# Shaping an antibody interface around a Sel1 repeat protein

A lone tryptophan stands out among the acidic and aliphatic side chains of a mostly helical site on a Sel1 repeat family protein from an unclassified Sphingomonas. The binder is an antibody Fv. All structures and binding effects described here are computed, and none is measured.

Target sequence: MHSGDEGLRWLDLGIRYSSGTDDTRIDLVEAHKWFNLAAMSGLDTAQEWRSEIATDMTARQIAQAQKAARAFVAMGARVN

Starting design: VH: QVQLQESGPGLVKPSETLSLTCTVSGYSDISKLSMNWIRQPFGKGLEWMGYINPGGSTKFNPSLKNRVTISRDTSKNQFSLKLSSVTAADTAVYYCARLFLGLYYHYWGQGTTVTVSS VL: DIQMTQSPSSLSASVGDRVTITCRASQDVFKVLNWYQQKPGKAPKLLIYYEAYLQSGVPSRFSGSGSGTDYTFTISSLQPEDIATYFCQQDFSFPLTFGGGTKLEIK

In silico complex, binder last:
């Protein structure tokens, strides 16, 4: 399984960081980053999860998450 | 405490447009809320009709996509549903609900019954 | 569309029994699956989210488990107030979909 498998792992990470499941600390910047990456891979619910958490984030936090997602892509992550 | 209340006509004639509102109380800025519309036809299960996100973008169930409109009016703290060209098959209880679990509690309205009949 | 298949469609059990209801998704939903209770004339009430987490105020006799396509809802000791219809719902992919429900009765 190629990029789709990675997208699902990224969605799971976004959910963990936004909800605190699996003993994961809540970190909305991390969650937004992972939802961004999952959405780029074609998972359309990731776009809506991202939108939900963004309403509790500052513009600076969103910019930070977007920068982190671009850095992750630049390091060779596969997105669809 | 956030509360959701559906309202609208209980009876709609075939071929007309069903129009419902969901009024939000206990929360001051509905532009930060997503909202789903779900219906339950008599004797049947639940059907997700569509969703509006905080940014105002919508998604609809493909089985209904050409008939459904979802919108909001932030000045009235209301979400709205329109379903065009109704038939008897659209007779159901209609709910507004928050279904995504993130930072907000899960909420359902009490539901409103709409009957489509001549 | 992800189809959610529940079984059984109806169930009769005695107070104190362990009750188990299953939900099968037509594809992996990665534990993004919720369980609801609906009493006659009432809106659904969320009991369990993300496979196994209890919603606030839900008694600990309710539990969930599963992974992949197969999920299970359990009432460890059935109480009279648990008479309801129970259903699963996936939040993983649009359209959001619900199971057909399991009507639970006390015999």
């Amino acid at each position: 399984m190629h990029s789709g498998d990675e997208g699902l792992r990224w969605l799971d990470l976004g959910i963990r960081y936004s909800s605190g499941t699996d003993d994961t600390r809540i970190d909305l910047v991390e969650a937004h980053k992972w939802f961004n990456l999952a959405a780029m891979s074609g998972l359309d619910t990731a776009q809506e999860w991202r939108s939900e958490i963004a309403t509790d984030m500052t513009a600076r936090q969103i910019a930070q998450a977007q920068k982190a997602a671009r850095a992750f892509v630049a390091m060779g992550a596969r997105v669809n | 405490q956030v509360q959701l209340q559906e309202s609208g006509p209980g009876l709609v004639k075939p071929s007309e447009t069903l129009s419902l509102t969901c009024t939000v109380s206990g929360y001051s800025d509905i532009s930060k809320l997503s909202m789903n519309w779900i219906r339950q036809p008599f004797g049947k299960g639940l059907e997700w009709m569509g969703y509006i996100n905080p940014g105002g973008s919508t998604k609809f169930n493909p089985s209904l996509k050409n008939r459904v409109t979802i919108s909001r009016d932030t000045s009235k703290n209301q979400f709205s549903l329109k379903l065009s060209s109704v038939t008897a098959a659209d007779t159901a209880v209609y709910y507004c609900a928050r279904l995504f679990l993130g930072l907000y509690y899960h909420y359902w309205g009490q539901g409103t019954t709409v009957t489509v009949s001549s | 569309d992800i189809q959610m298949t529940q079984s059984p469609s109806s169930l009769s059990a005695s107070v104190g029994d362990r009750v188990t209801i299953t939900c099968r998704a037509s594809q992996d939903v990665f534990k993004v699956l919720n369980w609801y209770q609906q009493k006659p004339g009432k809106a659904p009430k969320l009991l369990i989210y993300y496979e196994a987490y209890l919603q606030s105020g839900v008694p600990s006799r309710f539990s969930g488990s599963g992974s992949g396509t197969d999920y299970t809802f359990t009432i460890s000791s059935l109480q009279p107030e648990d008479i309801a219809t129970y259903f699963c719902q996936q939040d993983f992919s649009f359209p959001l979909t619900f199971g057909g429900g399991t009507k639970l009765e006390i015999k």

Numbering runs sequentially along each chain. Binder residues carry the prefix VH or VL, and unprefixed residues belong to the target. Each variant is compared with the parent sequence, the best design up to that point.

## 1. VH S34I/VL A52R

The VH S34I/VL A52R mutant is predicted to bind more avidly than the parent sequence. In CDR-H1, VH I34 trades serine's hydrogen bond to E52 for packing against E48, S51 and E52, plausibly covering the nonpolar stems of the glutamates. In CDR-L2, VL R52 forms a salt bridge to D22 where alanine made no steady contact. Either swap could account for the gain, and both are carried forward.

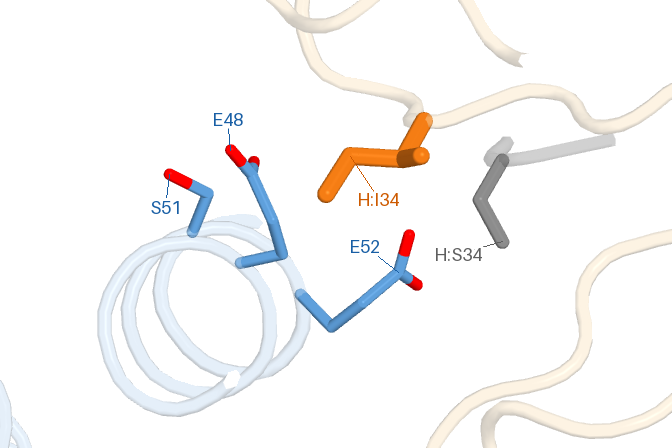
VH S34I beside E48, S51 and E52, with the old side chain gray, the new one orange and target residues blue. Each close-up shows one of several predicted models, with close polar atoms joined by dashes; the description keeps to bonds found in a majority of the models.

## 2. VH I34S/VL D91S

Testing VH I34S/VL D91S gives a steep drop in modelled binding. No reliable complex emerges. The swaps remove the isoleucine just introduced and a CDR-L3 aspartate that rests against W49 and bonds to T45 through a backbone hydrogen bond. The starting design accommodates VH S34, so suspicion leans toward the VL swap. Neither is kept.

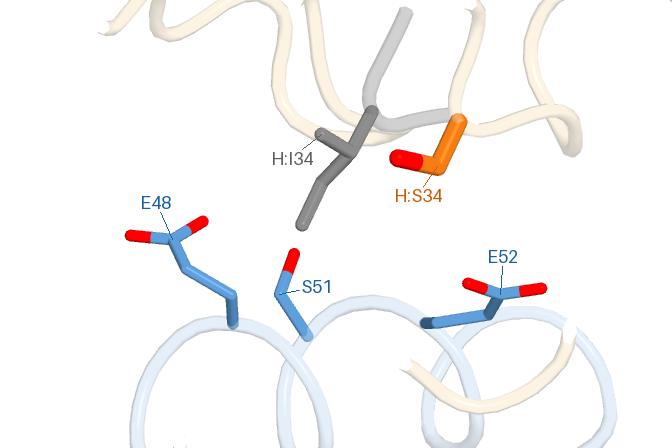
VH I34S with E48, S51 and E52.

## 3. VH Y104Q/Y105I

With VH Y104Q/Y105I, the binder is predicted to hold the target about as tightly. In CDR-H3, VH Y104 only grazes I26 and D56, whereas glutamine hydrogen-bonds to the S19 backbone. VH I105 gives up tyrosine's packing on E52, I53 and D56 and its hydrogen bond to D56. New contacts, including a bond from VH N53 to E48, may compensate. The parent sequence stays.

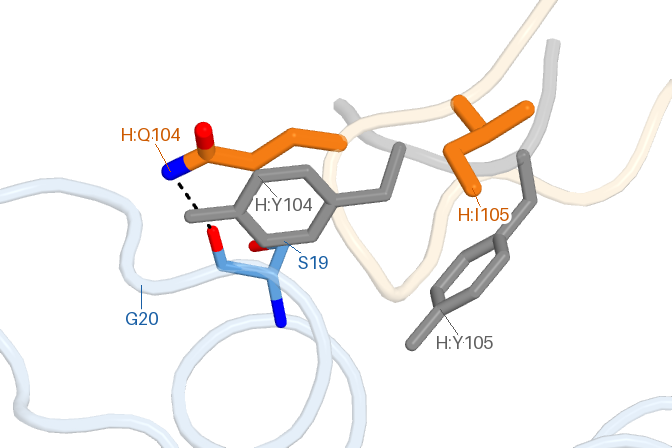
VH Y104Q/Y105I near S19 and G20, with the old binder laid onto the new pose.

## 4. VL Y49L/L96V

The VL Y49L/L96V mutant is expected to bind far less avidly, and its placement on the target is uncertain. Framework residue VL Y49 lies against S19 and T21, while VL L96 in CDR-L3 merely brushes T45. Losing the flat aromatic face seems the likelier cause, although neither swap is isolated. Both are discarded.

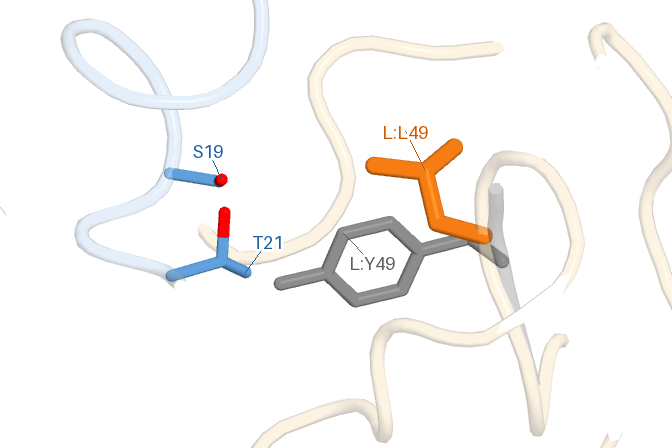
VL Y49L with S19 and T21.

## 5. VH Y51L/VL L96Y

On introducing VH Y51L/VL L96Y, computed binding rises. In CDR-H2, VH L51 still packs against E48 but cannot hydrogen-bond to it, and VH N53 takes up that role. The larger VL Y96 settles against T45, perhaps filling space that leucine left open. The pair enters the parent sequence.

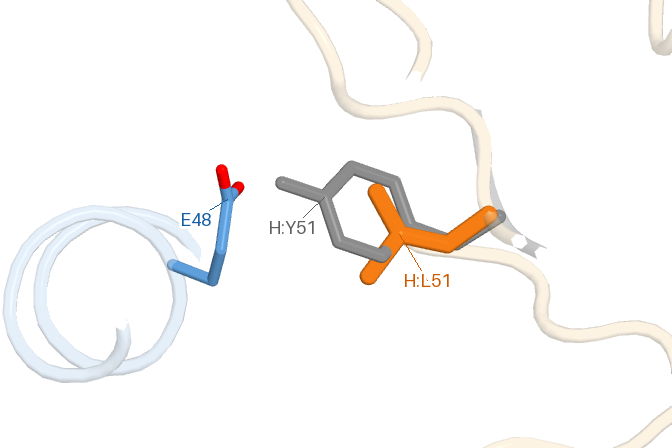
VH Y51L beside E48.

## 6. VL Y49L/D91T

With VL Y49L/D91T, the binder appears in the model to bind much less tightly. The parent sequence packs VL Y49 on S19 and VL D91 on W49, but the variant finds no dependable orientation. Both positions have figured in earlier large losses, so either may be responsible. The swaps are dropped.

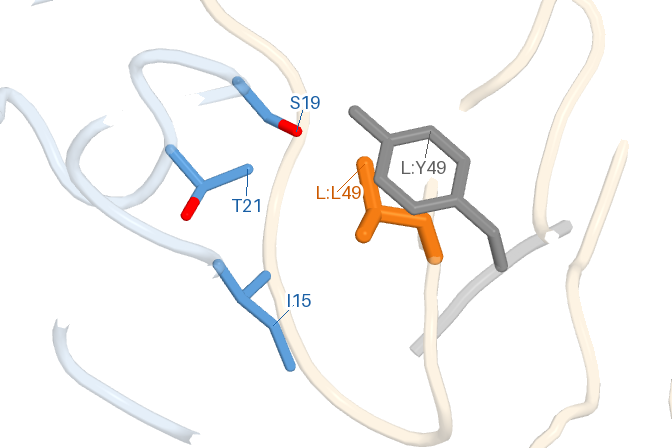
VL Y49L with I15, S19 and T21.

## 7. VL F92M/F94Y

The VL F92M/F94Y mutant should, by prediction, bind less avidly. In CDR-L3, VL F92 spans L8, L11 and L43 and makes a backbone hydrogen bond to T45, whereas methionine retains only L43. VL Y94 gains a hydrogen bond to E48 but loses phenylalanine's packing on D44, T45 and E48. One polar bond seemingly cannot repay so much lost surface, and both phenylalanines remain.

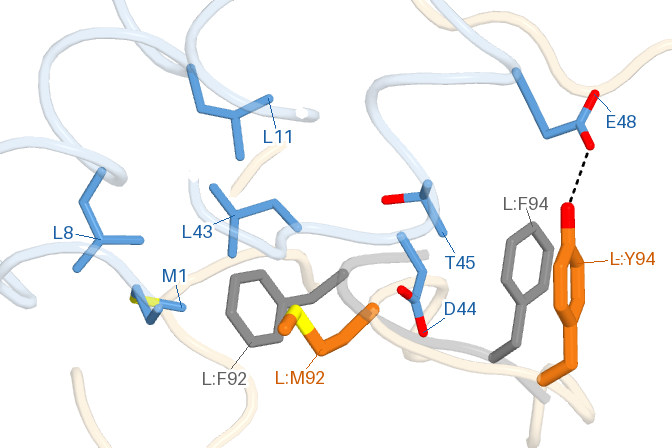
VL F92M/F94Y among L8, L11, L43, D44, T45 and E48.

## 8. VH G102Y/VL R52A

Testing VH G102Y/VL R52A lowers modelled binding. Where CDR-H3 glycine made no steady contact, VH Y102 packs on S18, L28, E52, I53 and D56 and hydrogen-bonds to D56. VL R52, by now only skimming D22, reverts to a noncontacting alanine. The added contacts do not explain the decline, though the loop may need glycine's flexibility, or arginine's charge may help near this acidic surface. Neither swap is retained.

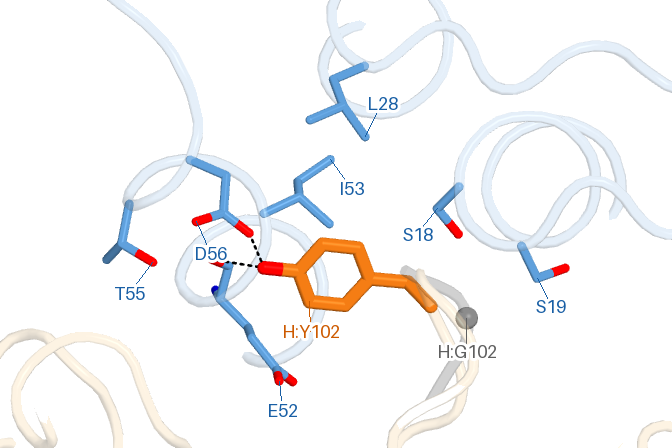
VH G102Y among S18, L28, E52, I53 and D56.

## 9. VH Y104S/VL Y53T

With VH Y104S/VL Y53T, the binder is predicted to bind more tightly. VH S104 relinquishes tyrosine's contact with D56, while VL T53 in CDR-L2 preserves packing on T21 with a smaller side chain. VH L103 now reaches I26. Shedding bulk may let the loops seat better, but the contacts offer little explanation. Both swaps are adopted.

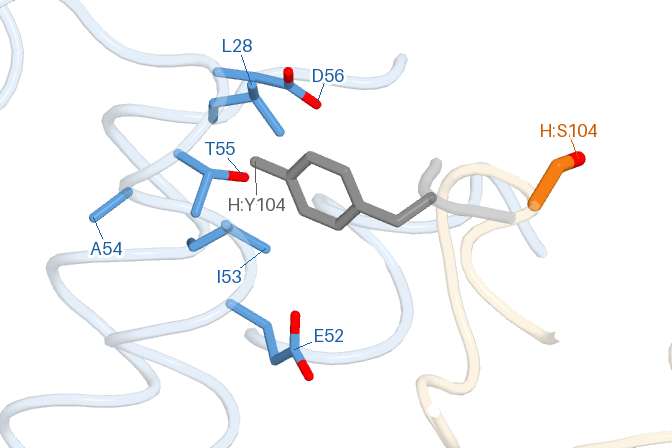
VH Y104S near E52, T55 and D56.

## 10. VH R98H/VL V32I

The VH R98H/VL V32I mutant is expected to bind far less avidly. At the base of CDR-H3, the salt bridge from VH R98 to E52 gives way to a hydrogen bond and packing by histidine, which is shorter and mostly neutral. In CDR-L1, VL I32 contacts L11 and I15 instead of valine's partner, W49. Lost charge pairing and lost tryptophan contact are both plausible causes. The parent sequence is unchanged.

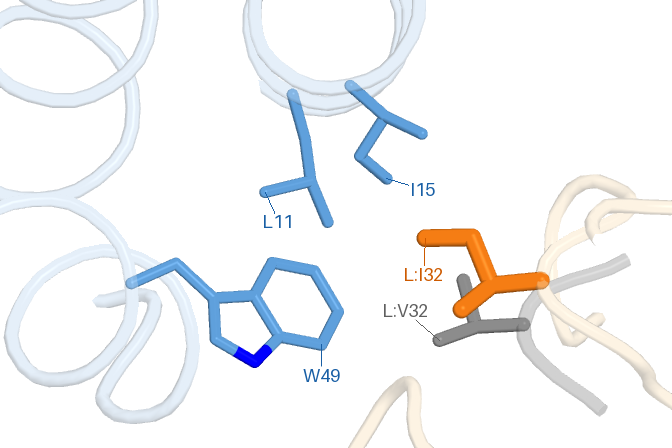
VL V32I with L11, I15 and W49.

## 11. VH L101P/VL D91S

On introducing VH L101P/VL D91S, computed binding falls sharply. Both original residues pack on W49, and neither replacement does. VH P101 makes no steady contact and may constrain CDR-H3, while VL S91 has only a backbone hydrogen bond to T45. Uncovering the indole may be costly, and the variant is set aside.

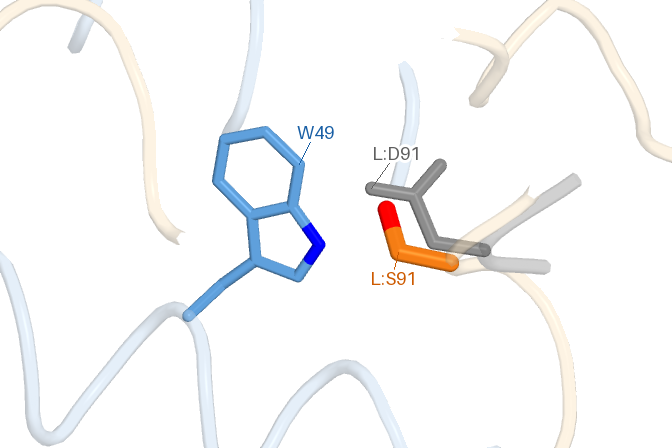
VL D91S beside W49.

## 12. VH L101F/VL Y49R

With VH L101F/VL Y49R, the binder appears in the model to bind less tightly. VH F101 loses leucine's contact with W49 and just grazes E52, while VL R49 abandons tyrosine's packing on S19. Neither the bulkier ring nor the added positive charge finds a firm partner, which probably underlies the loss. Neither swap is kept.

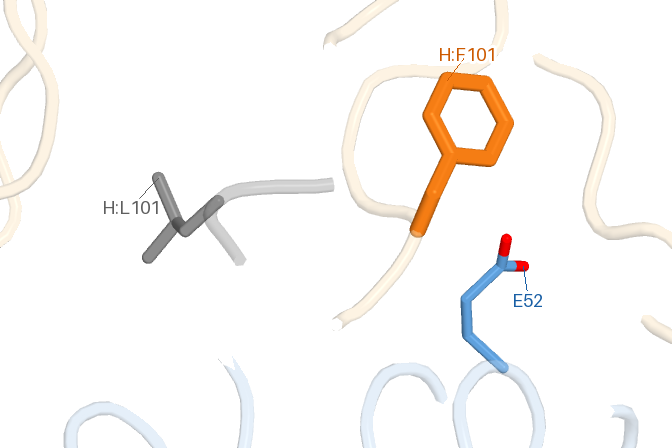
VH L101F near E52, with the old binder laid onto the new pose.

## 13. VH R98E/VL V32I

The VH R98E/VL V32I mutant is predicted to bind much less avidly and yields no trustworthy complex. Glutamate replaces the salt-bridging partner of E52 with a like charge, so repulsion is a natural explanation. However, both VH R98 swaps come with VL V32I, which alters a W49 contact and could share the blame. The variant is rejected.

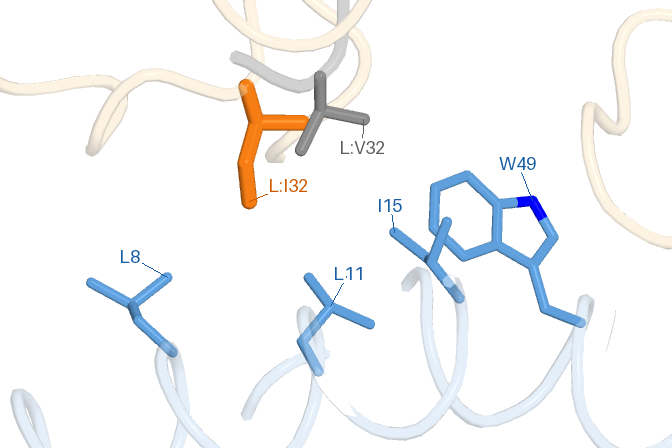
VL V32I with L8, L11, I15 and W49.

## 14. VL F30Y/Y49F

Testing VL F30Y/Y49F raises modelled binding. VL Y30 in CDR-L1 keeps phenylalanine's packing on L8, and VL F49 keeps tyrosine's on S19. The contacts do not explain the gain, which comes even as VH L101 leaves W49. Set beside the leucine and arginine variants, the result suggests that VL position 49 needs its ring more than its hydroxyl. Both swaps are carried forward.

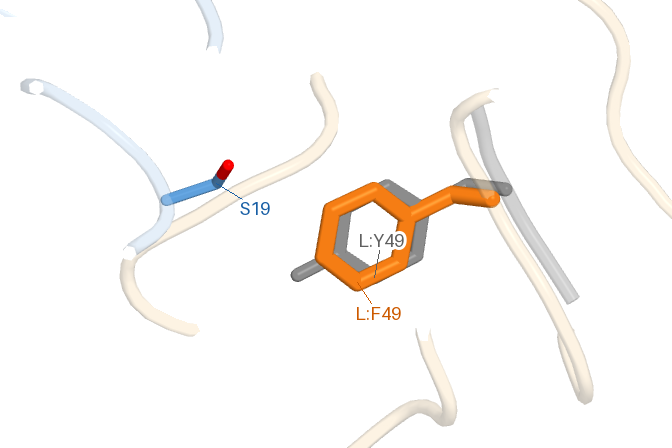
VL Y49F beside S19.

## 15. VH I34K/VL Y96T

With VH I34K/VL Y96T, the binder is predicted to bind far less tightly. VH K34 forms salt bridges to E48 and E52, which isoleucine packed against, but VH N53 loses its bond to E48. VL T96 forfeits tyrosine's light contact with T45 and W49, and VL V32 also leaves W49. The new ion pairs may not repay lysine's desolvation and the disturbed packing. Neither swap is kept.

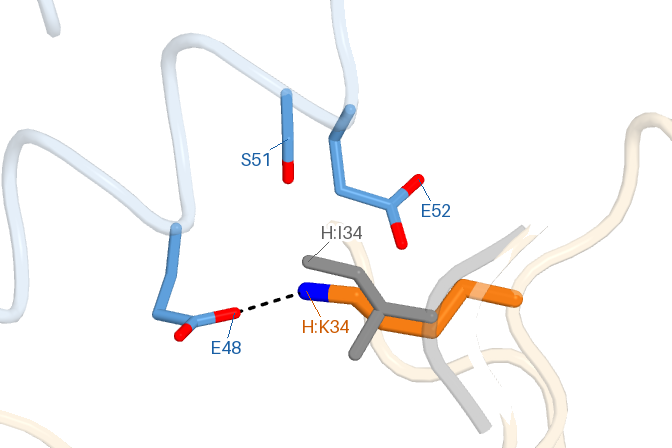
VH I34K with E48, S51 and E52.

## What the predictions favor

Variant 14 is the best design, with a confidently modelled interface and far stronger predicted binding than the start. It carries VH S34I/Y51L/Y104S and VL F30Y/Y49F/A52R/Y53T/L96Y.

Final design: VH: QVQLQESGPGLVKPSETLSLTCTVSGYSDISKLIMNWIRQPFGKGLEWMGLINPGGSTKFNPSLKNRVTISRDTSKNQFSLKLSSVTAADTAVYYCARLFLGLSYHYWGQGTTVTVSS VL: DIQMTQSPSSLSASVGDRVTITCRASQDVYKVLNWYQQKPGKAPKLLIFYERTLQSGVPSRFSGSGSGTDYTFTISSLQPEDIATYFCQQDFSFPYTFGGGTKLEIK

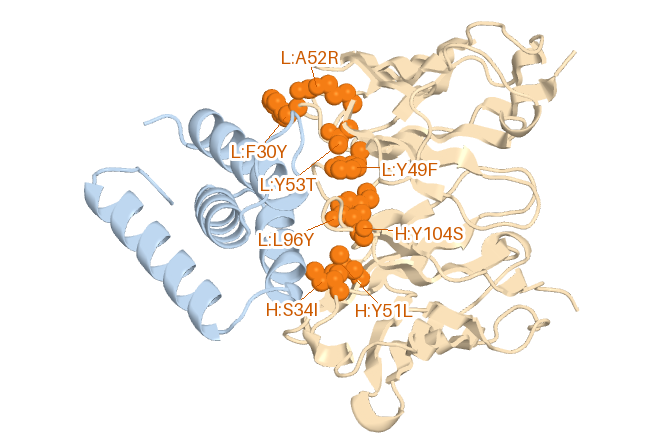
The whole final complex, with the target pale blue, the binder pale orange and side chains that differ from the start as orange spheres.

Because every swap comes paired, individual preferences remain inferences. The predictions favor enclosing W49 with VH F100, VL V32 and VL D91. They also favor aromatic rings along the neighboring surface: VL Y30 and VL F92 at L8, VL F94 across D44, T45 and E48, VL Y50 at D12 and I15, and VL F49 at S19.

The glutamates appear to suit a mixture of chemistries, with arginine at VH 98 pairing with E52, VH N53 hydrogen-bonding to E48, and nonpolar VH I34 packing against both. VH Y105 bonds to D56 but seems more dispensable, and small polar residues suffice at VH 104 and VL 53.

The models argue against replacing VH R98 or VL D91, enlarging VL V32, removing the ring at VL 49, or placing proline or phenylalanine at VH 101. Above all, they discourage trading established packing for extra hydrogen bonds or salt bridges, even on so acidic a target.